Target, a PIN domain nuclease from Actinomycetes: MRLLVDSHVLLWLLYEPERIGPDAIRAIEQSESVAVSVASLWELTLKHRAGKLLPAPTELAEGIDALALDELPLLRRHVVAMRDVVLPHGDPFDAVLIAQAQSEARTFVTADRMLIASRYEAIDVRR

Starting antibody Fv, numbered sequentially along each chain: VH: QITLKESGPTLVKPTQTLTLTCTFSGFSLSHSAVAMSWIRQPPGKALEWLALIYYDDETRNNPSLKSRLTVTKDTSKNQVVLTMTNMDPVDTATYYCARNPGFYSLNYWGQGTLVTVSS VL: DIQMTQSPSSLSTSVGDRVTITCRASQGIDTFLAWYQQKPGKAPKLLIYEADMLDSGVASRFSGSGSGTDFTFTISSLQPEDVATYFCQQYDDLPFTFGQGTKLEIK

Folding the sequences together gives this model.
């Protein structure tokens, strides 16, 4: 199984691993690949610049490398695929991550109950 | 398991300096991108954020109390210390320490300690 | 300072009822809002952060919504253990500020 984590799951992996449920830990450990999107780094960098997030982008990047997470670049095909993503509420970062997960045949990992309940396959990180 | 506990005097006289210690376990402030806050709650009133200290010793104080507050930490003892000068009866409150994860919300709290300021 | 105004200040309702509490910020705070539960003699417990993100271990009957200045906290079906005071807190700008609280009781 190849995984794609969202920005909150990344922060939990880096700084609050106790929040990750045992089933999610097993899925991560048994996966072929766990990726973080450049779009998630962009989102977190915006929050840091606004004073809303403690870790600096360089600390986030170092943590990603230390966990050996794969980087998923944001490509034209991901942006185009956003057109077909249907979500009840329009968070553009959620939409691009769903588009990337489908385009790259990755399973999305999130704590967001709305995304877990959606038509899109997702792993609940709390389980 | 993450735990936090406040300790210090429960009774101070007006004009005295209050020193409270928060002792924590289950995480470290020496390398982690988290912060620690102090919050108080006067009896029957709203919570008031006082100050925070980052893992790198940078601090932020509530502007209304700025000159009265000092926050320090001792990472070897897993402690954060609040010092508040010139105490007054209006400062009577339950004082809490709490952890800020990367998002500045307060996800772990100590039990709190009531400090009474009275002659 | 950003003032947080909660409504109602108290609420008495029945087990199984839907509960709604609102919080209004004196200026836009995007989604940088948290909700806490505080039982008598206890410290606050974080329930919701970023307006709608449920904290780990929090029951699914709790939810939040809103952005900007107007925020809503909901308990879908009130349980006896939910008797408490509920606070909102903004963390958009310093000093961080809290609502005055909503005391929730069962009839």
């Amino acid at each position: 199984m190849r995984l794609l984590v969202d920005s909150h799951v990344l922060l939990w992996l880096l700084y609050e691993p106790e929040r990750i449920g045992p089933d999610a830990i097993r899925a991560i450990e048994q996966s072929e690949s766990v990726a973080v999107s450049v779009a998630s780094l962009w989102e977190l960098t915006l929050k840091h610049r606004a004073g809303k997030l403690l870790p600096a982008p360089t600390e986030l990047a170092e943590g990603i490398d230390a966990l050996a997470l794969d980087e998923l670049p944001l490509l034209r095909r991901h942006v185009v695929a956003m057109r077909d993503v249907v979500l009840p509420h329009g968070d553009p970062f959620d939409a691009v991550l769903i588009a990337q997960a489908q385009s790259e045949a990755r399973t999305f990992v999130t704590a967001d109950r709305m995304l877990i309940a959606s038509r899109y396959e997702a792993i609940d990180v709390r389980r | 398991q993450i735990t936090l506990k406040e300790s210090g005097p429960t009774l101070v006289k007006p004009t005295q300096t209050l020193t409270l210690t928060c002792t924590f376990s289950g995480f470290s402030l020496s390398h982690s991108a988290v912060a620690m806050s102090w919050i108080r709650q006067p009896p029957g009133k709203a919570l008031e954020w006082l100050a925070l200290i980052y893992y790198d010793d940078e601090t932020r104080n509530n502007p209304s109390l700025k000159s009265r507050l000092t926050v320090t930490k001792d990472t070897s003892k897993n402690q954060v210390v609040l010092t508040m000068t010139n105490m007054d009866p209006v400062d009577t409150a339950t004082y809490y320490c709490a952890r800020n994860p990367g998002f500045y919300s307060l996800n772990y709290w100590g039990q709190g300690t009531l400090v009474t300021v009275s002659s | 300072d950003i003032q947080m105004t909660q409504s109602p200040s108290s609420l008495s309702t029945s087990v199984g009822d839907r509960v709604t509490i609102t919080c209004r910020a004196s200026q836009g705070i995007d989604t940088f809002l948290a909700w806490y539960q505080q039982k008598p003699g206890k410290a606050p417990k974080l329930l919701i952060y970023e307006a709608d993100m449920l904290d780990s271990g929090v029951a699914s009957r709790f939810s939040g919504s809103g952005s900007g200045t107007d925020f809503t906290f909901t308990i879908s079906s009130l349980q006896p253990e939910d008797v408490a005071t509920y606070f909102c807190q903004q963390y958009d700008d310093l000093p961080f500020t809290f609502g005055q609280g909503t005391k929730l009781e069962i009839k």

All structures and binding changes described here were computed predictions, not laboratory measurements.

The first design changed light tyrosine 49 to phenylalanine and was predicted to bind tighter than the starting antibody. This framework residue had rested against target His8, and without its hydroxyl it also reached target Trp12. A less polar ring may have suited that aromatic patch, although hydrogen bonds elsewhere changed too. This became the current lead.

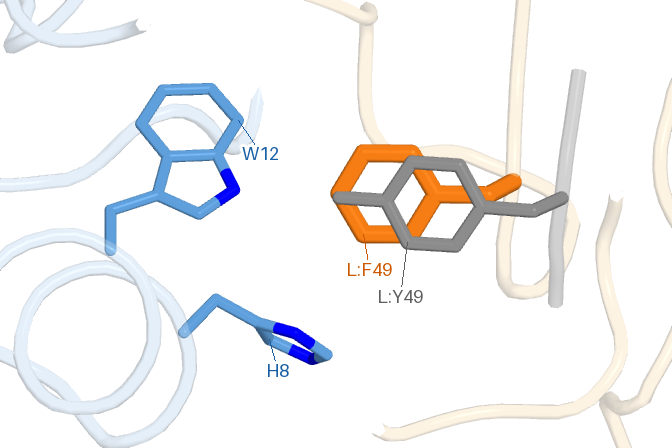
Light tyrosine 49 (gray) to phenylalanine (orange), with target His8 and Trp12 (blue). Each close-up shows one of several predicted models, with close polar atoms joined by dashes; the description keeps to bonds found in a majority of the models.

With heavy tyrosine 104 changed to proline, the antibody was modelled as a far looser partner. The CDR-H3 tyrosine had lain against target Lys52 and Leu54. Proline removed that ring and restricted the backbone, but the complex could not be placed reliably, leaving the cause uncertain.

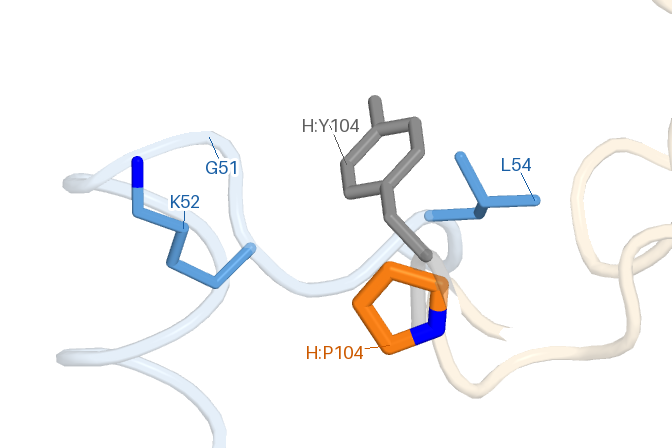
Heavy tyrosine 104 to proline, with target Gly51, Lys52 and Leu54.

Changing light aspartate 55 to glutamine pushed predicted binding sharply downward. The CDR-L2 aspartate had formed a salt bridge with target Arg19, which a neutral amide could not reproduce. That was a plausible cause, though no dependable structure emerged to check it.

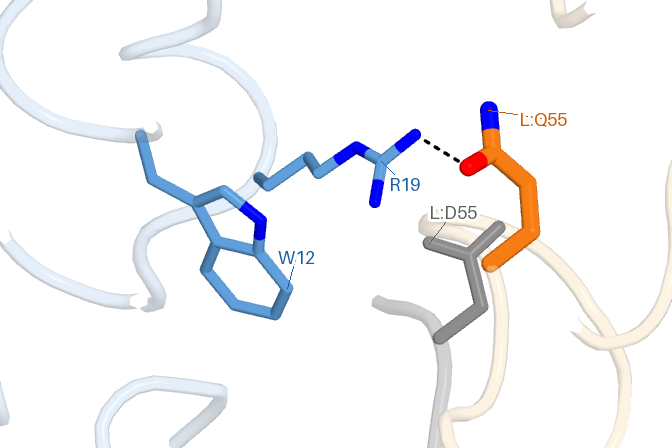
Light aspartate 55 to glutamine, with target Trp12 and Arg19.

Following the substitution of heavy asparagine 100 to tryptophan, computed binding was essentially unaltered. The CDR-H3 asparagine had no consistent partner, whereas the indole met target Leu54. Heavy Tyr104 lost its contact with that same leucine, suggesting a trade with little net gain. The substitution was not kept.

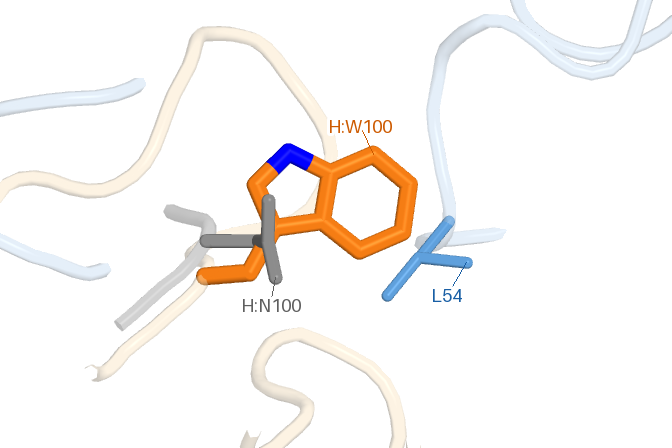
Heavy asparagine 100 to tryptophan, with target Leu54.

The design taking light phenylalanine 32 to aspartate was predicted to bind more weakly than the current lead. The CDR-L1 ring had leaned on target Lys52. Aspartate kept that contact and added a salt bridge, but light Asp92 lost its backbone hydrogen bond to the lysine. Since light Asp92 already paired with that charge, a second acid may have offered less than the ring.

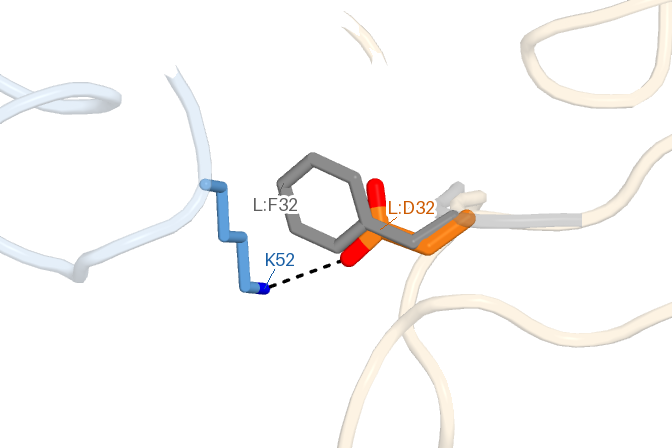
Light phenylalanine 32 to aspartate, with target Lys52.

Converting light leucine 54 to phenylalanine gave the target a looser predicted partner. The CDR-L2 leucine had sat against target Arg126, while the ring only grazed target Arg19 and Arg113. Heavy Asn107 and Tyr108 also lost contacts with target Arg19, so the added bulk may have unsettled that region.

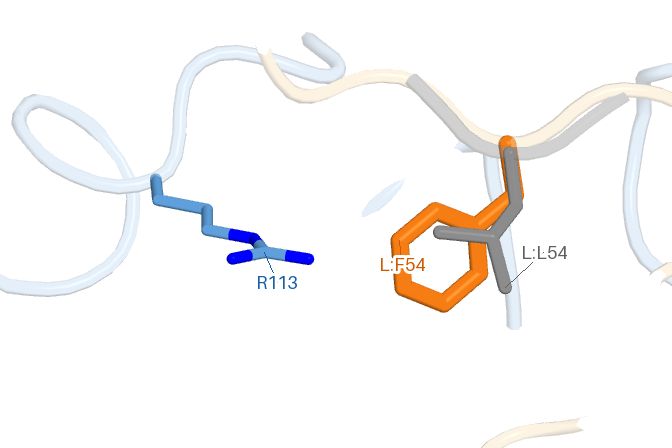
Light leucine 54 to phenylalanine, with target Arg113 and the earlier binder overlaid on the new pose.

The substitution of light aspartate 55 to tyrosine drove expected binding far lower. No trustworthy arrangement of the complex was found. Like glutamine, tyrosine removed the charge facing target Arg19, and two such different replacements together pointed to a need for the carboxylate.

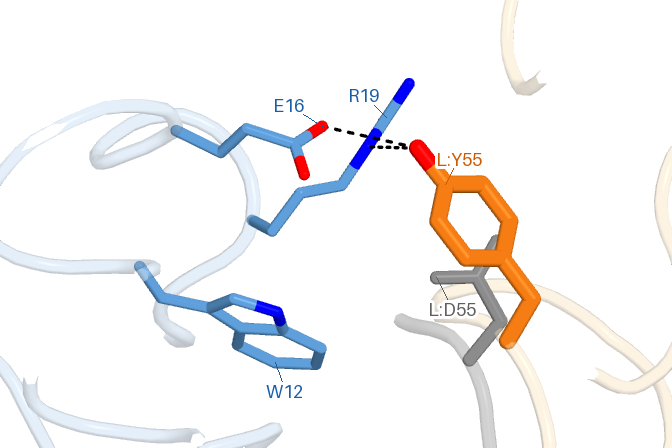
Light aspartate 55 to tyrosine, with target Trp12, Glu16 and Arg19.

After heavy proline 101 was changed to phenylalanine, predicted binding was greatly enhanced. Proline had only brushed target Glu16, but the new CDR-H3 ring nestled against target Leu11, Trp12, Tyr15 and Glu16. Covering this largely hydrophobic patch probably outweighed the losses, which included the hydrogen bond from heavy Asn107 to target Glu16. This became the current lead.

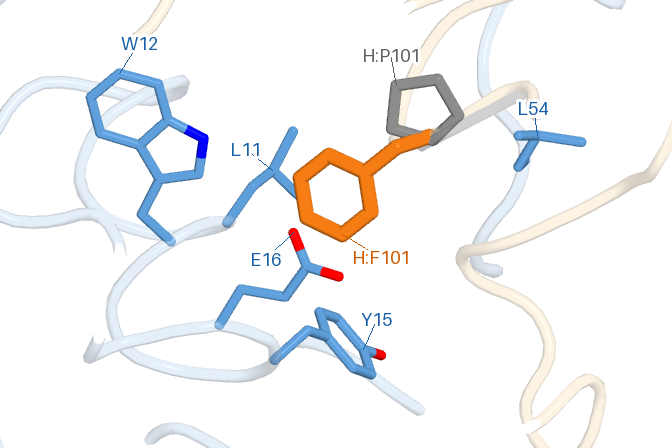
Heavy proline 101 to phenylalanine, with target Leu11, Trp12, Tyr15 and Glu16.

The heavy alanine 33 to serine design was computed to bind about as well as the current lead. The CDR-H1 alanine had touched target Tyr15 and Pro55. Serine retained only the tyrosine contact, and its hydroxyl found no hydrogen bond on the target. Alanine stayed.

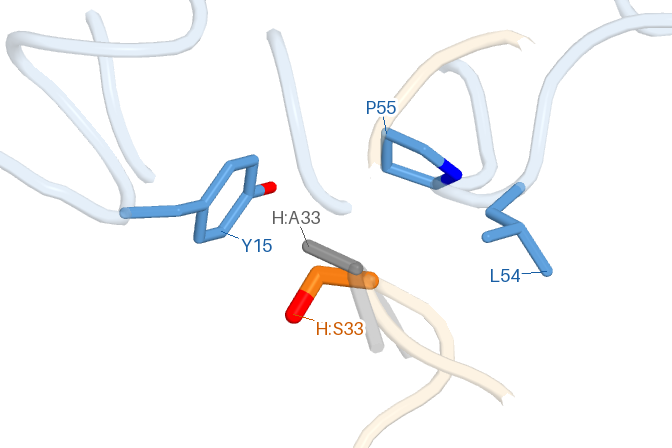
Heavy alanine 33 to serine, with target Tyr15, Leu54 and Pro55.

With heavy histidine 31 changed to threonine, the antibody became a tighter partner in the prediction. Histidine had packed against target Tyr15, whereas threonine merely skimmed target Tyr15 and Glu59, so the benefit was probably indirect. The smaller residue may have let CDR-H1 settle, as heavy Ser32 gained a hydrogen bond to the backbone of target Ala56. Heavy Phe103 and Tyr104 also reached target Leu44 and Leu53, respectively. The substitution was carried forward.

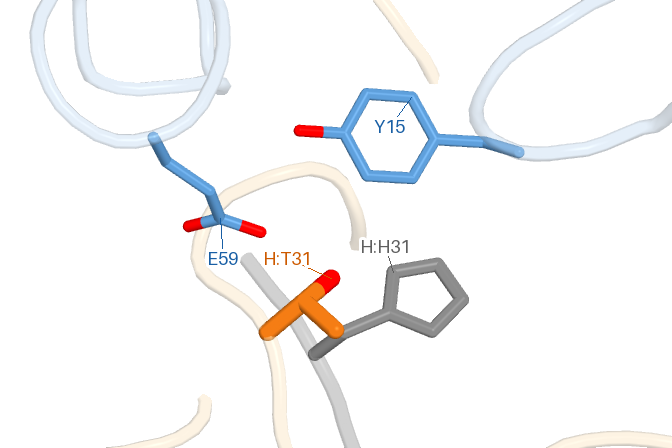
Heavy histidine 31 to threonine, with target Tyr15 and Glu59.

Changing heavy glycine 102 to leucine hardly moved predicted binding. Leucine preserved the main-chain hydrogen bond to target Leu54 and added packing against target Tyr15 and Pro55. However, the antibody shifted, and losses such as the salt bridge from heavy Arg99 to target Glu16 may have cancelled the gain. The current lead was unchanged.

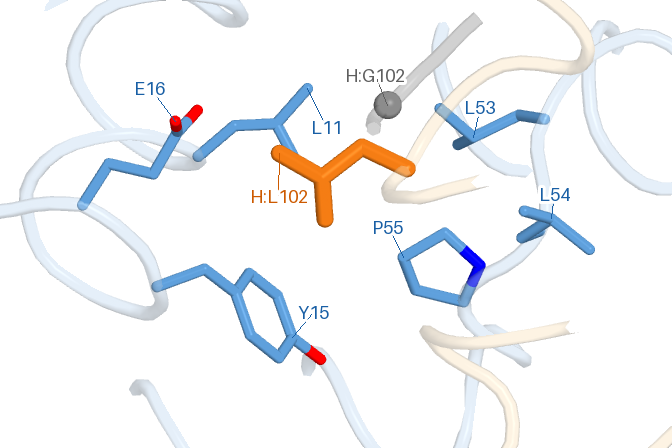
Heavy glycine 102 to leucine, with target Tyr15, Leu54 and Pro55.

Following the change of heavy asparagine 100 to alanine, modelled binding was reduced. Both residues made only glancing contact with target Leu54, so direct contacts did not explain the result. Heavy Phe103 and Tyr104 each lost some packing, hinting that a residue larger than alanine helped support the loop.

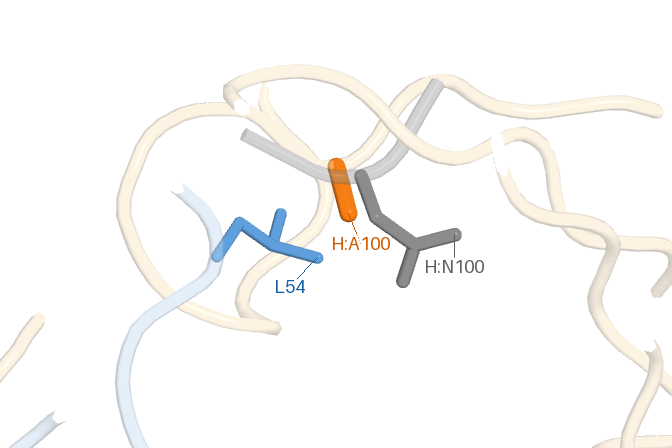
Heavy asparagine 100 to alanine, with target Leu54.

The design returning light phenylalanine 49 to tyrosine was expected to bind more weakly than the current lead. Phenylalanine had contacted target His8 and Trp12 in that lead. Tyrosine added a hydrogen bond to the histidine but gave up the tryptophan, again suggesting that aromatic packing was worth more in this orientation.

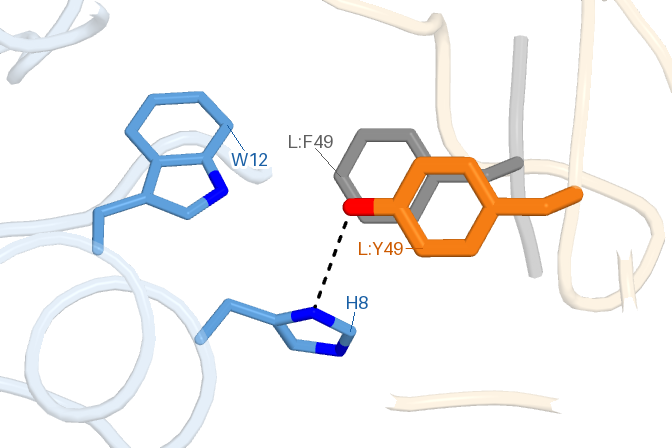
Light phenylalanine 49 to tyrosine, with target His8 and Trp12.

When light aspartate 55 to glutamine was tried again on the current lead, it made a far looser predicted partner. Aspartate had provided a salt bridge to target Arg19 and a backbone hydrogen bond to target Arg126. Glutamine scarcely reached either, strengthening the case for a negative charge here.

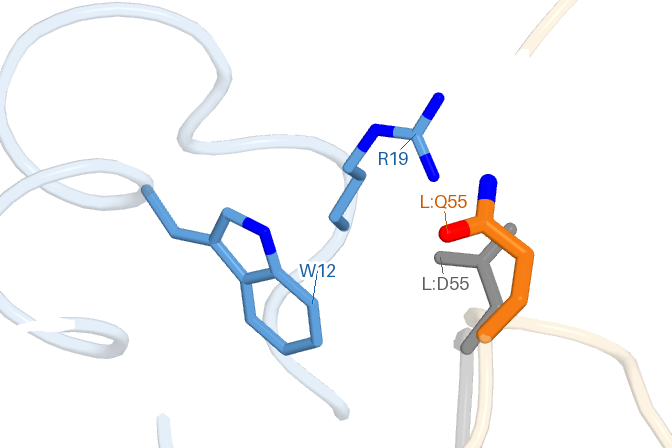
Light aspartate 55 to glutamine, with target Trp12 and Arg19.

Repeating heavy tyrosine 104 to proline sent computed binding steeply downward. Tyrosine had spanned target Lys52, Leu53 and Leu54, while proline held only the lysine. The small ring apparently could not cover the target loop from this position.

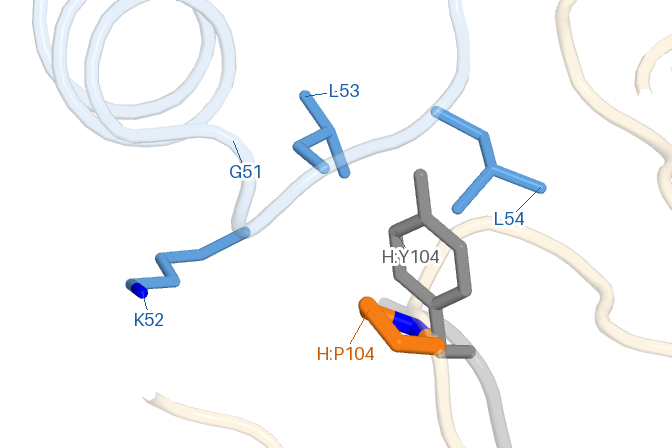
Heavy tyrosine 104 to proline, with target Lys52, Leu53 and Leu54.

After the joint substitution of heavy phenylalanine 103 to glutamate, light glutamate 50 to arginine and light serine 56 to proline, predicted binding was reduced. Heavy Phe103 had fitted among target His8, Leu44, Lys47 and Leu53. Glutamate hydrogen-bonded to the histidine and paired with the lysine but abandoned both leucines. Light Arg50 lost the hydrogen bond to target His8 and brought a positive charge near target Lys47. Light Pro56 exchanged a hydrogen bond to the backbone of target Arg19 for contact with target Trp12. Lost hydrophobic packing and charge repulsion were plausible costs, but no single substitution could be blamed.

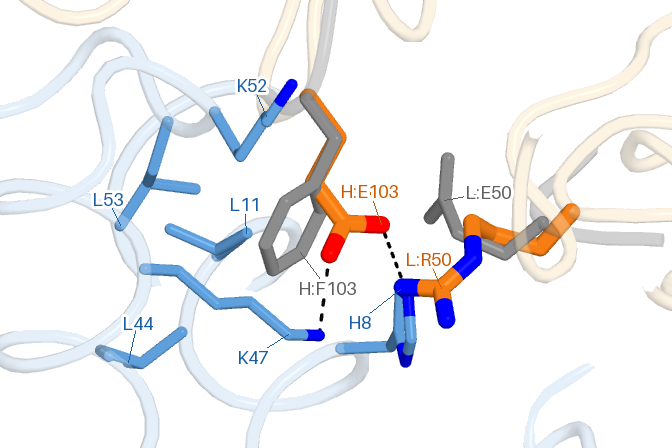
Heavy phenylalanine 103 to glutamate and light glutamate 50 to arginine, with target His8, Leu44, Lys47 and Leu53.

The design combining heavy glycine 102 to leucine, heavy tyrosine 104 to proline and light phenylalanine 49 to tyrosine was predicted to bind tighter than the current lead. The antibody shifted on the target. Heavy Leu102 kept the main-chain bond to target Leu54 and added contacts with target Tyr15 and Pro55. Heavy Pro104 lacked tyrosine's contact with target Leu53 but held both target Lys52 and Leu54. Light Tyr49 left target His8 and Trp12 to hydrogen-bond with target Arg19. Tried separately on the same lead, these substitutions had been neutral, much worse and worse, so their value probably depended on the new orientation. All three were kept.

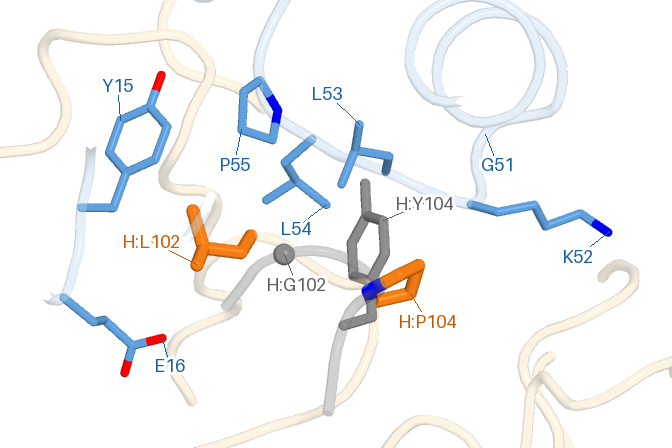
Heavy glycine 102 to leucine and heavy tyrosine 104 to proline, with target Tyr15, Lys52, Leu54 and Pro55.

That design was the best overall, with a confidently modelled interface and far stronger predicted binding than the start. It carried heavy Thr31, Phe101, Leu102 and Pro104, with light position 49 back at its original tyrosine.

Final sequence: VH: QITLKESGPTLVKPTQTLTLTCTFSGFSLSTSAVAMSWIRQPPGKALEWLALIYYDDETRNNPSLKSRLTVTKDTSKNQVVLTMTNMDPVDTATYYCARNFLFPSLNYWGQGTLVTVSS VL: DIQMTQSPSSLSTSVGDRVTITCRASQGIDTFLAWYQQKPGKAPKLLIYEADMLDSGVASRFSGSGSGTDFTFTISSLQPEDVATYFCQQYDDLPFTFGQGTKLEIK

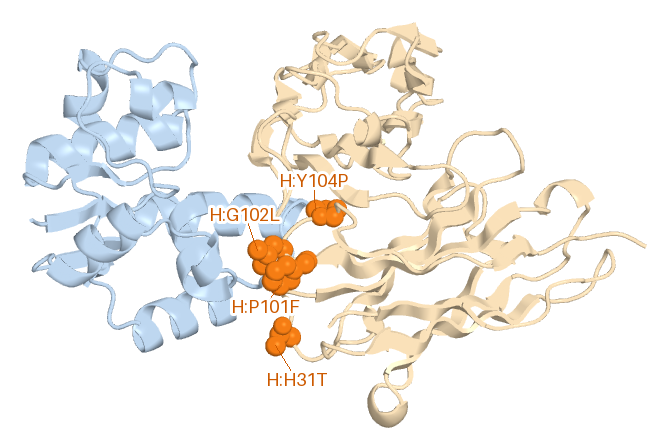
The final complex, with the target pale blue, the binder pale orange and side chains that differ from the start as orange spheres.

The predictions favored a hydrophobic CDR-H3 tip at heavy positions 101 to 104, covering target His8, Leu11, Tyr15 and the loop from Lys52 to Pro55, with a main-chain hydrogen bond to target Leu54. Phenylalanine at heavy 101 gave the largest single gain, although it finally rested only against target Glu16. Small CDR-H1 residues were favored too, with heavy Ser32 hydrogen-bonding to target Ala56 and Glu59. On the light chain, the preferred arrangement set Glu50 against target Lys47, and Asp92 and an aromatic Phe32 against target Lys52. Light Asp55 was best left acidic in every test, though its salt bridge was absent from the final interface.

The predictions disfavored aspartate at light 32, phenylalanine at light 54, alanine at heavy 100, and the combination that put a charge on heavy 103, reversed the charge at light 50 and placed proline at light 56. With glycine at heavy 102, they preferred heavy Tyr104 and light Phe49. Heavy Pro104 and light Tyr49 were favored only together and alongside heavy Leu102, so those three positions were best chosen as a set.